# Antibody substitutions against ribonuclease VapC

The site on ribonuclease VapC from Poribacteria bacterium posed a mixed chemical problem. Its largely helical surface placed acidic side chains and exposed backbone groups beside a tyrosine and a nonpolar patch, so a binder had to cover hydrophobic surface while giving buried polar atoms a partner. All structures and binding outcomes here came from computational prediction, and none was measured.

Target sequence: MIVVDCSVLIAGLLPDEVEKQAQLLLEDLQYGKTVAVVPSLFYQEISNALLMAYRRKRINRDVLQQYLDVITILPVTVDTAAATQGSTMKRVCELAEKHGLTTYDASYLELAMRLELLLATLDADLYNVAVEIGVAYPMTTD

Starting antibody Fv: VH: EVQLVQSGPELKKPGASVKVSCKASGYIFTLFGINWVRQAPGQGLEWMGWINTRRGKPTYADDFKGRFVFSLDTSVSTAYLQISSLKAEDTAVYYCERYLGPYNWGQGTLVTVSS VL: DIQVTQSPSSLSASVGDRVTITCITSTDNKYNLNWYQQKPGKVPKLLISGATDLQPGVPSRFSGSGSGTDFTLTISSLQPEDVATYYCLQYYNYRFTFGQGTKVEIK

Predicted starting complex, target first:
Amino acid sequence: MIVVDCSVLIAGLLPDEVEKQAQLLLEDLQYGKTVAVVPSLFYQEISNALLMAYRRKRINRDVLQQYLDVITILPVTVDTAAATQGSTMKRVCELAEKHGLTTYDASYLELAMRLELLLATLDADLYNVAVEIGVAYPMTTD
Amino acid sequence: EVQLVQSGPELKKPGASVKVSCKASGYIFTLFGINWVRQAPGQGLEWMGWINTRRGKPTYADDFKGRFVFSLDTSVSTAYLQISSLKAEDTAVYYCERYLGPYNWGQGTLVTVSS
Amino acid sequence: DIQVTQSPSSLSASVGDRVTITCITSTDNKYNLNWYQQKPGKVPKLLISGATDLQPGVPSRFSGSGSGTDFTLTISSLQPEDVATYYCLQYYNYRFTFGQGTKVEIK
């Protein structure tokens, strides 16, 4: 089980040598090697990221729909208990302040720390903090 | 409308080879792997393996390593199953299936191996 | 594969009966189990994905339950058109295994 952000899944859908680890992680989810847990904002983030890719003409409408279909079939669980508690809001805010992150990015970090899971991300700032704390999923190999 | 259309039935002698095709339409071929599934007459479904359509990398079930080869032609959105050194026990219907997502099966290809 | 045990191998029931088919897997695969229906002379059809997710166009009398190693397909009220062989499929770590199948017949 891992925490994954939208940057990894977007990169996994697109062909690129830099995103090879993201493609492998997407396949691990598709073919039953692992499952993911995400904060409640994840689906809002991923849908917006895919819509922006369409608006910037990186993908067309048929590709957008098919990428949305792939995301909906992945074994992703939303952590709703943490999203409804004020104590979690305070922890997320403290992490964001301490590490110079947005509260959105810090919500992924808090989830990984609380559940003792690795966090997969291609966001450089979030990745660097995840490495510093010791929860980074390895996104660079060879 | 996703469709997987397979090549027609084959009648072969022992020792020959056969190549079954599976042409995909209605979706991005490289987003989803293709499973190959065998069903001998009167028997259950057997997973033979799958092919990663993005990288062209096949994975074979243990019993299907050797004489069975999966391949692709992504320019025509087509997956292939080649069986060499055919045996009578290879007589079966061979299915392709688009794996994960809106699932779709090919119509099956009957391969008959007899002398 | 020997990792999936489907039961029963066959059953005979009356129209309107509740029918239960089970799959037991040797590995905890969470919810990575699908159910397929194959009518005589037809291609297999996916009924349920992810242990519980009913596919579009599949009648609501079909349901899936279970997680981990114990999974169940239920037909709440058997209909004549449900005569078929049913298969579960485990998928785990890039590999797949069908159950042996359950032949369902009407008395």

Residues were numbered sequentially along each chain, without an antibody numbering scheme. Initially, heavy-chain Trp50, Tyr99 and Leu100 and light-chain Tyr94 surrounded target Tyr31. Each variant was made from and compared with the reference, the best design up to that point.

## Heavy-chain Arg54Tyr and light-chain Tyr94Lys

This pair gave a large predicted loss. Heavy-chain Arg54 had only grazed the target, whereas light-chain Tyr94 had lain against target Glu27, Asp28, Tyr31 and Lys33, hydrogen-bonding to Asp28 and Tyr31. The variant could not be placed reliably, perhaps mainly for want of that tyrosine.

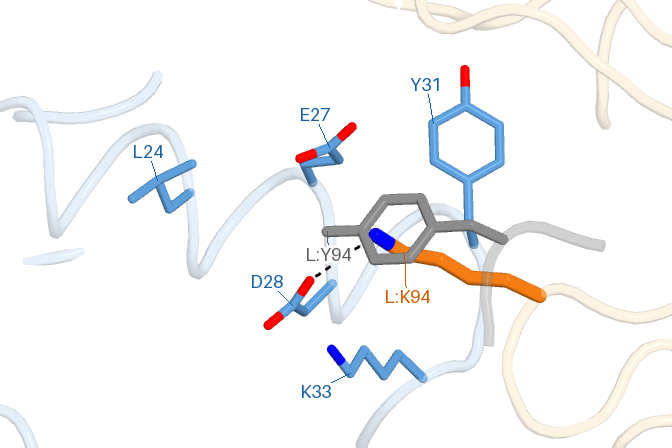
Light-chain Tyr94Lys, with the old side chain gray, the new one orange, and target residues including Asp28 and Tyr31 blue. The close-ups each come from a single predicted structure, whose polar contacts are dashed; the text goes by what most predictions agree on, which may be fewer bonds.

## Heavy-chain Arg55Lys and light-chain Tyr94Leu

Computed binding went down sharply, and no dependable complex emerged. Lysine kept the charge with which heavy-chain Arg55 had paired with target Glu27, but had less reach. Light-chain Leu94 lacked a hydroxyl to offer target Asp28. Either could have contributed.

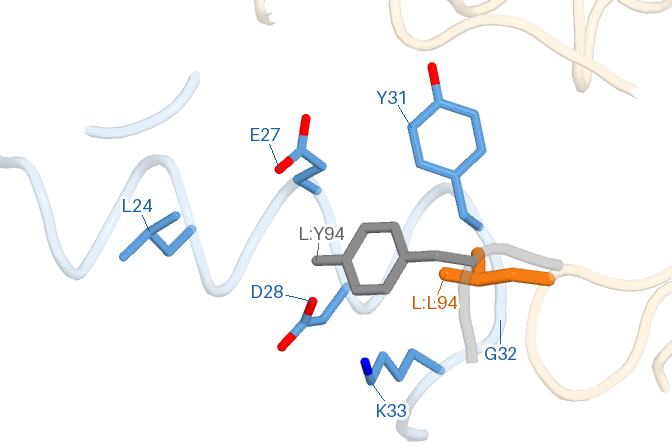
Light-chain Tyr94Leu beside target Glu27, Asp28, Tyr31 and Lys33.

## Heavy-chain Phe32Tyr/Leu100Pro

These substitutions brought a predicted gain and became part of the reference. Heavy-chain Tyr32 still rested on target Val70, while heavy-chain Pro100 retained target Gln30 and Ile73 but gave up Tyr31. New hydrogen bonds joined heavy-chain Arg54 to the target Gly12 backbone, and the heavy-chain Tyr99 backbone to target Tyr31. Proline may have stiffened its loop favorably, although neither substitution was tested alone.

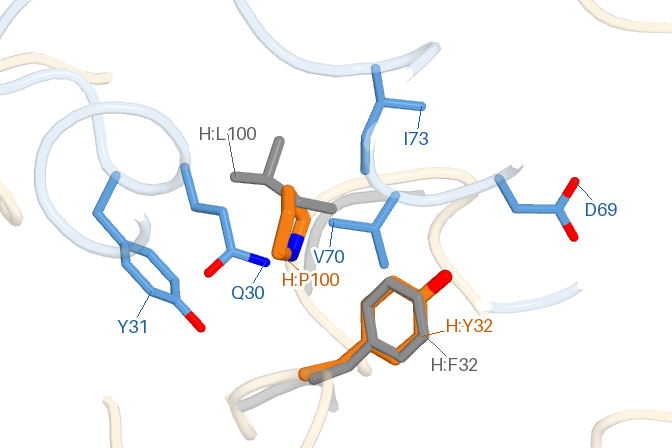
Heavy-chain Phe32Tyr/Leu100Pro with target Gln30, Tyr31, Val70 and Ile73.

## Light-chain Asn93Lys

This substitution was expected to reduce affinity and was dropped. Asparagine had touched target Lys33 and shared a backbone-to-backbone hydrogen bond with target Gly32. Lysine held no lasting contact, and neighboring light-chain Tyr91 and Tyr94 each lost some packing. Repulsion from target Lys33 or a changed loop shape might explain how a side-chain swap broke a backbone bond.

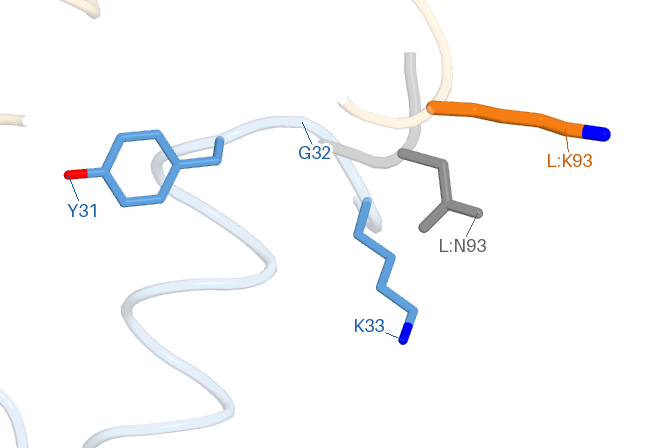
Light-chain Asn93Lys near target Tyr31, Gly32 and Lys33.

## Heavy-chain Trp50Tyr

The result was a large predicted loss. The smaller ring still met target Tyr31, but the antibody shifted, parting light-chain Tyr91 from target Gly32 and ending the packing of light-chain Tyr94 against target Asp28. The broad indole apparently helped position both chains.

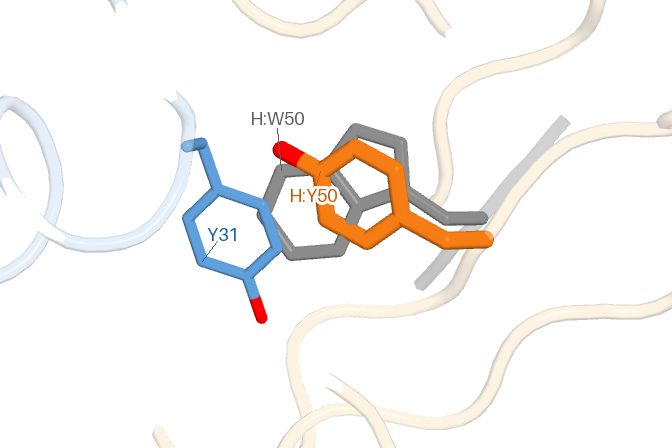
Heavy-chain Trp50Tyr beside target Tyr31.

## Heavy-chain Arg55Ile and light-chain Tyr91Phe/Tyr92Lys

Together these were expected to reduce affinity greatly. Heavy-chain Ile55 could not maintain the salt bridge to target Glu27. In the light chain, Tyr91 had leaned on target Gly32, and Tyr92 had made only glancing contact. Without a trustworthy model of the complex, the cause remained uncertain.

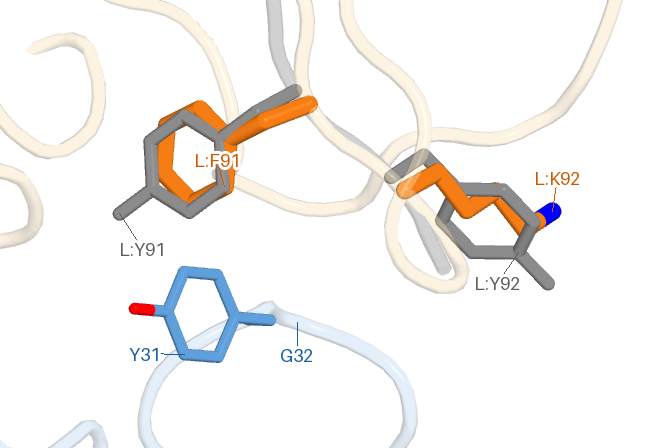
Light-chain Tyr91Phe/Tyr92Lys with target Tyr31 and Gly32.

## Heavy-chain Tyr99Ile

Computed binding went up substantially, making this variant the reference. Isoleucine still packed against target Tyr31, though the backbone hydrogen bond to that residue disappeared. The contacts did not explain the gain; a compact, branched side chain may simply have fitted the loop better.

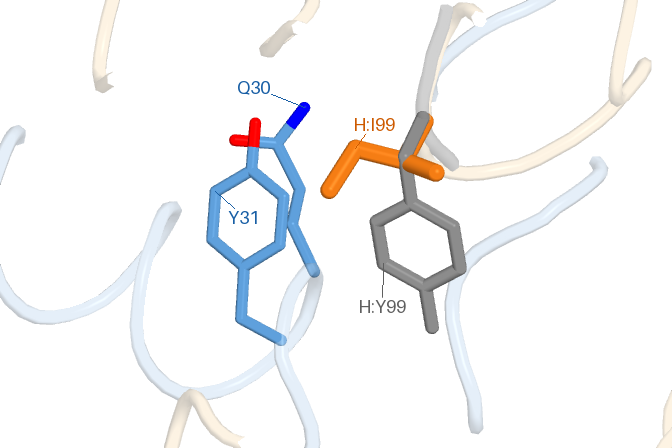
Heavy-chain Tyr99Ile near target Gln30 and Tyr31.

## Heavy-chain Leu31Pro and light-chain Tyr91Arg

A large predicted loss followed, with the binding geometry unresolved. Heavy-chain Leu31 had covered target Gln66, Tyr67 and Val70 and bonded through its backbone to target Gln30. Proline may have distorted that arrangement, while light-chain Arg91 put a charge where a ring had met target Tyr31 and Gly32.

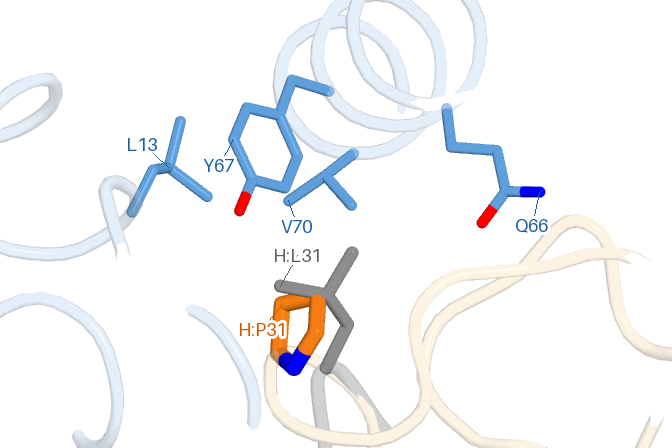
Heavy-chain Leu31Pro with target Gln66, Tyr67 and Val70.

## Heavy-chain Ile28Thr/Leu31Met and light-chain Tyr94Asn

Computed binding went down steeply, leaving no credible placement. The heavy-chain substitutions altered residues that had covered target Val63, Gln66, Tyr67 and Val70. Light-chain Asn94 was polar but probably too short to reproduce tyrosine's contacts. Their effects could not be separated.

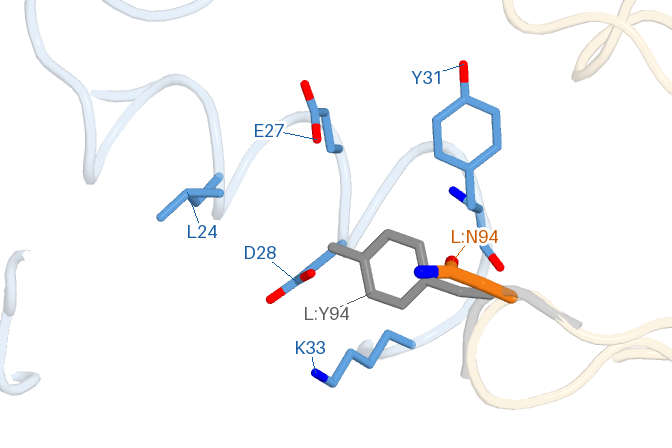
Light-chain Tyr94Asn beside target Glu27, Asp28, Tyr31 and Lys33.

## Heavy-chain Ile28Arg/Asn52Leu and light-chain Asn93Thr

This variant was expected to reduce affinity severely, and its orientation was uncertain. Heavy-chain Arg28 introduced charge where isoleucine had met target Val63, and heavy-chain Leu52 lacked the amide that had bonded to target Glu27. Branched light-chain Thr93 might also have disturbed the backbone bond to target Gly32.

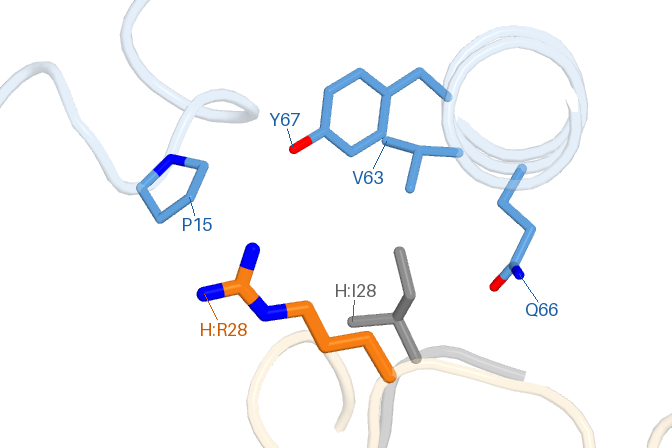
Heavy-chain Ile28Arg, overlaid on the reference pose, near target Val63, Gln66 and Tyr67.

## Light-chain Tyr91Arg/Asn93Tyr

The pair produced a predicted loss. Light-chain Arg91 kept contact with target Tyr31 and bonded to the target Gln30 backbone, while light-chain Tyr93 lay against target Lys33. Neither still engaged target Gly32, suggesting that the new contacts were a poor exchange.

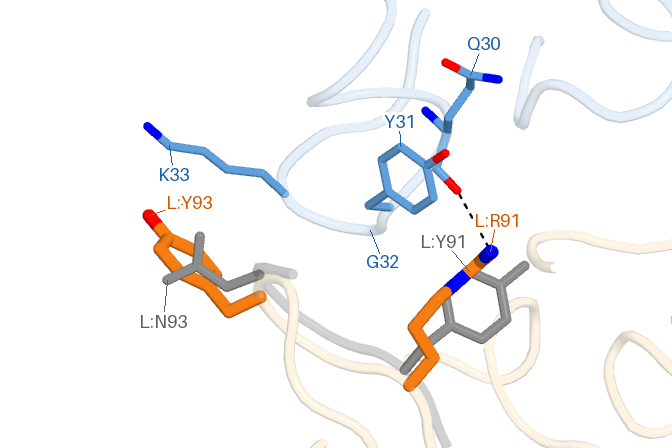
Light-chain Tyr91Arg/Asn93Tyr with target Gln30, Tyr31, Gly32 and Lys33.

## Heavy-chain Tyr32Phe and light-chain Tyr94Arg

Here computed binding went down markedly. Heavy-chain Phe32, the starting residue, touched target Val70 and Ile73. Light-chain Arg94 formed a salt bridge with target Asp28 and held target Tyr31, but lost tyrosine's wider packing and its bond to the Asp28 backbone. Charge pairing seemingly could not replace that fit, though the heavy-chain reversion may also have mattered.

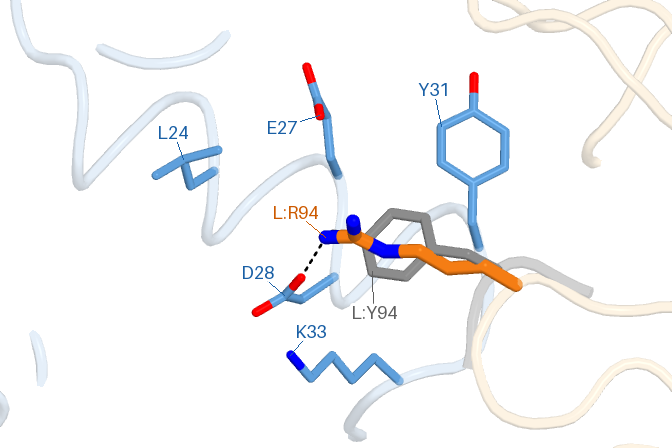
Light-chain Tyr94Arg near target Glu27, Asp28, Tyr31 and Lys33.

## Heavy-chain Gly33Asn and light-chain Asn32Gly

These substitutions were expected to reduce affinity. Heavy-chain Asn33 bonded to and packed against target Tyr31, but heavy-chain Trp50 lost that residue, and heavy-chain Leu31 lost its bond to target Gln30. Light-chain Asn32 had scarcely reached the target, and glycine made no stable contact. Crowding around target Tyr31 may have outweighed new contacts elsewhere, including those of light-chain Tyr31 with target Val35 and Pro75.

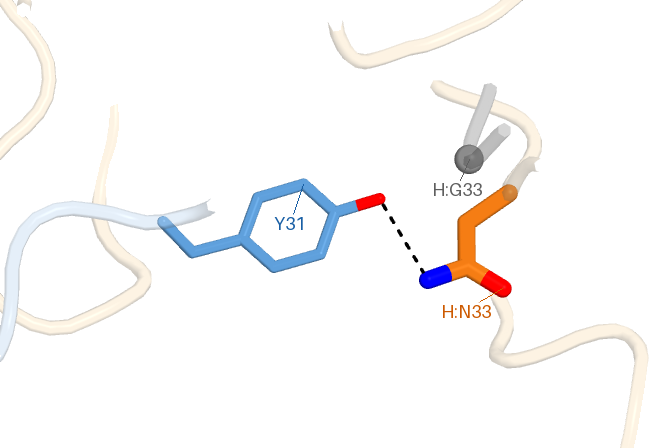
Heavy-chain Gly33Asn beside target Tyr31.

## Heavy-chain Pro102Gly and light-chain Lys30Thr/Tyr31Trp

This combination was expected to enhance affinity and became the reference. Light-chain Trp31 settled against target Val35 and Pro75, whereas tyrosine had lacked consistent contact. Heavy-chain Ile99 also gained a backbone bond to target Tyr31. Neither heavy-chain Gly102 nor light-chain Thr30 steadily touched the target. Added nonpolar burial was a plausible explanation, but indirect effects on the loops remained possible.

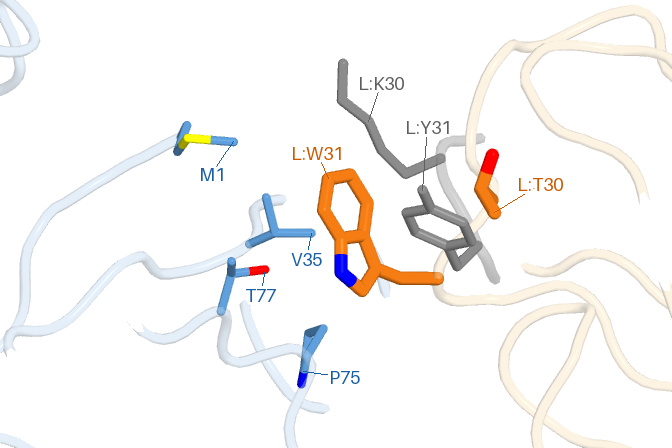
Light-chain Lys30Thr/Tyr31Trp with target Val35, Pro75 and Thr77.

## Heavy-chain Ile28His and light-chain Tyr94Asn

The predicted loss was large, and no reliable complex was obtained. Histidine replaced the aliphatic side chain that had met target Val63 and Gln66, while asparagine again removed the ring spanning target Glu27, Asp28, Tyr31 and Lys33. Both changes may have weakened packing.

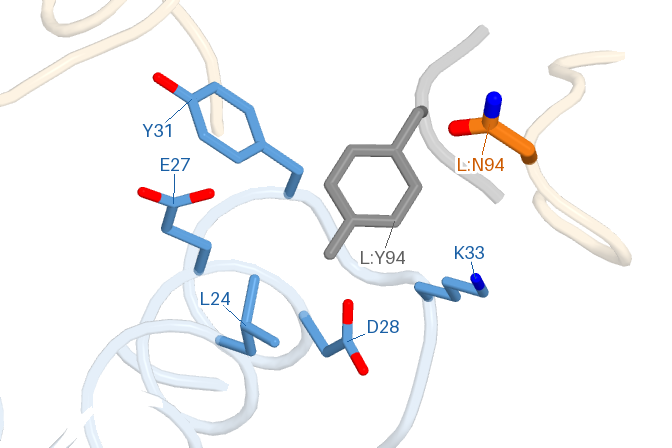
Light-chain Tyr94Asn among target Leu24, Glu27, Asp28, Tyr31 and Lys33.

## What the predictions favored

The best design combined heavy-chain Phe32Tyr/Tyr99Ile/Leu100Pro/Pro102Gly with light-chain Lys30Thr/Tyr31Trp, for a large predicted gain over the start.

Final sequence: VH: EVQLVQSGPELKKPGASVKVSCKASGYIFTLYGINWVRQAPGQGLEWMGWINTRRGKPTYADDFKGRFVFSLDTSVSTAYLQISSLKAEDTAVYYCERIPGGYNWGQGTLVTVSS VL: DIQVTQSPSSLSASVGDRVTITCITSTDNTWNLNWYQQKPGKVPKLLISGATDLQPGVPSRFSGSGSGTDFTLTISSLQPEDVATYYCLQYYNYRFTFGQGTKVEIK

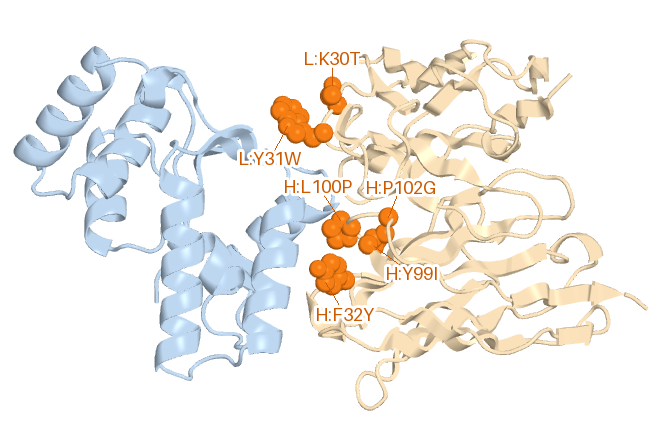
The final complex, with the target pale blue, the binder pale orange and side chains differing from the start as orange spheres.

The predictions favored enclosing target Tyr31 with a broad ring at heavy-chain Trp50, compact nonpolar residues at heavy-chain Ile99 and Pro100, and aromatic light-chain Tyr91 and Tyr94, with heavy-chain Gly33 leaving room. Heavy-chain Ile28, Leu31 and Tyr32 covered the target helix from Val63 to Val70, and light-chain Trp31 extended the packing to target Val35 and Pro75. Polar partners completed the interface: heavy-chain Asn52 and Arg55 for target Glu27, light-chain Tyr94 for target Asp28, and the light-chain Asn93 backbone for target Gly32.

The predictions argued against shrinking heavy-chain Trp50 or placing positive charges at light-chain positions 91 to 94, despite the nearby target acids. Every variant that replaced light-chain Tyr94 showed a large predicted loss, although always alongside other substitutions, so the evidence favored keeping both its ring and its hydroxyl.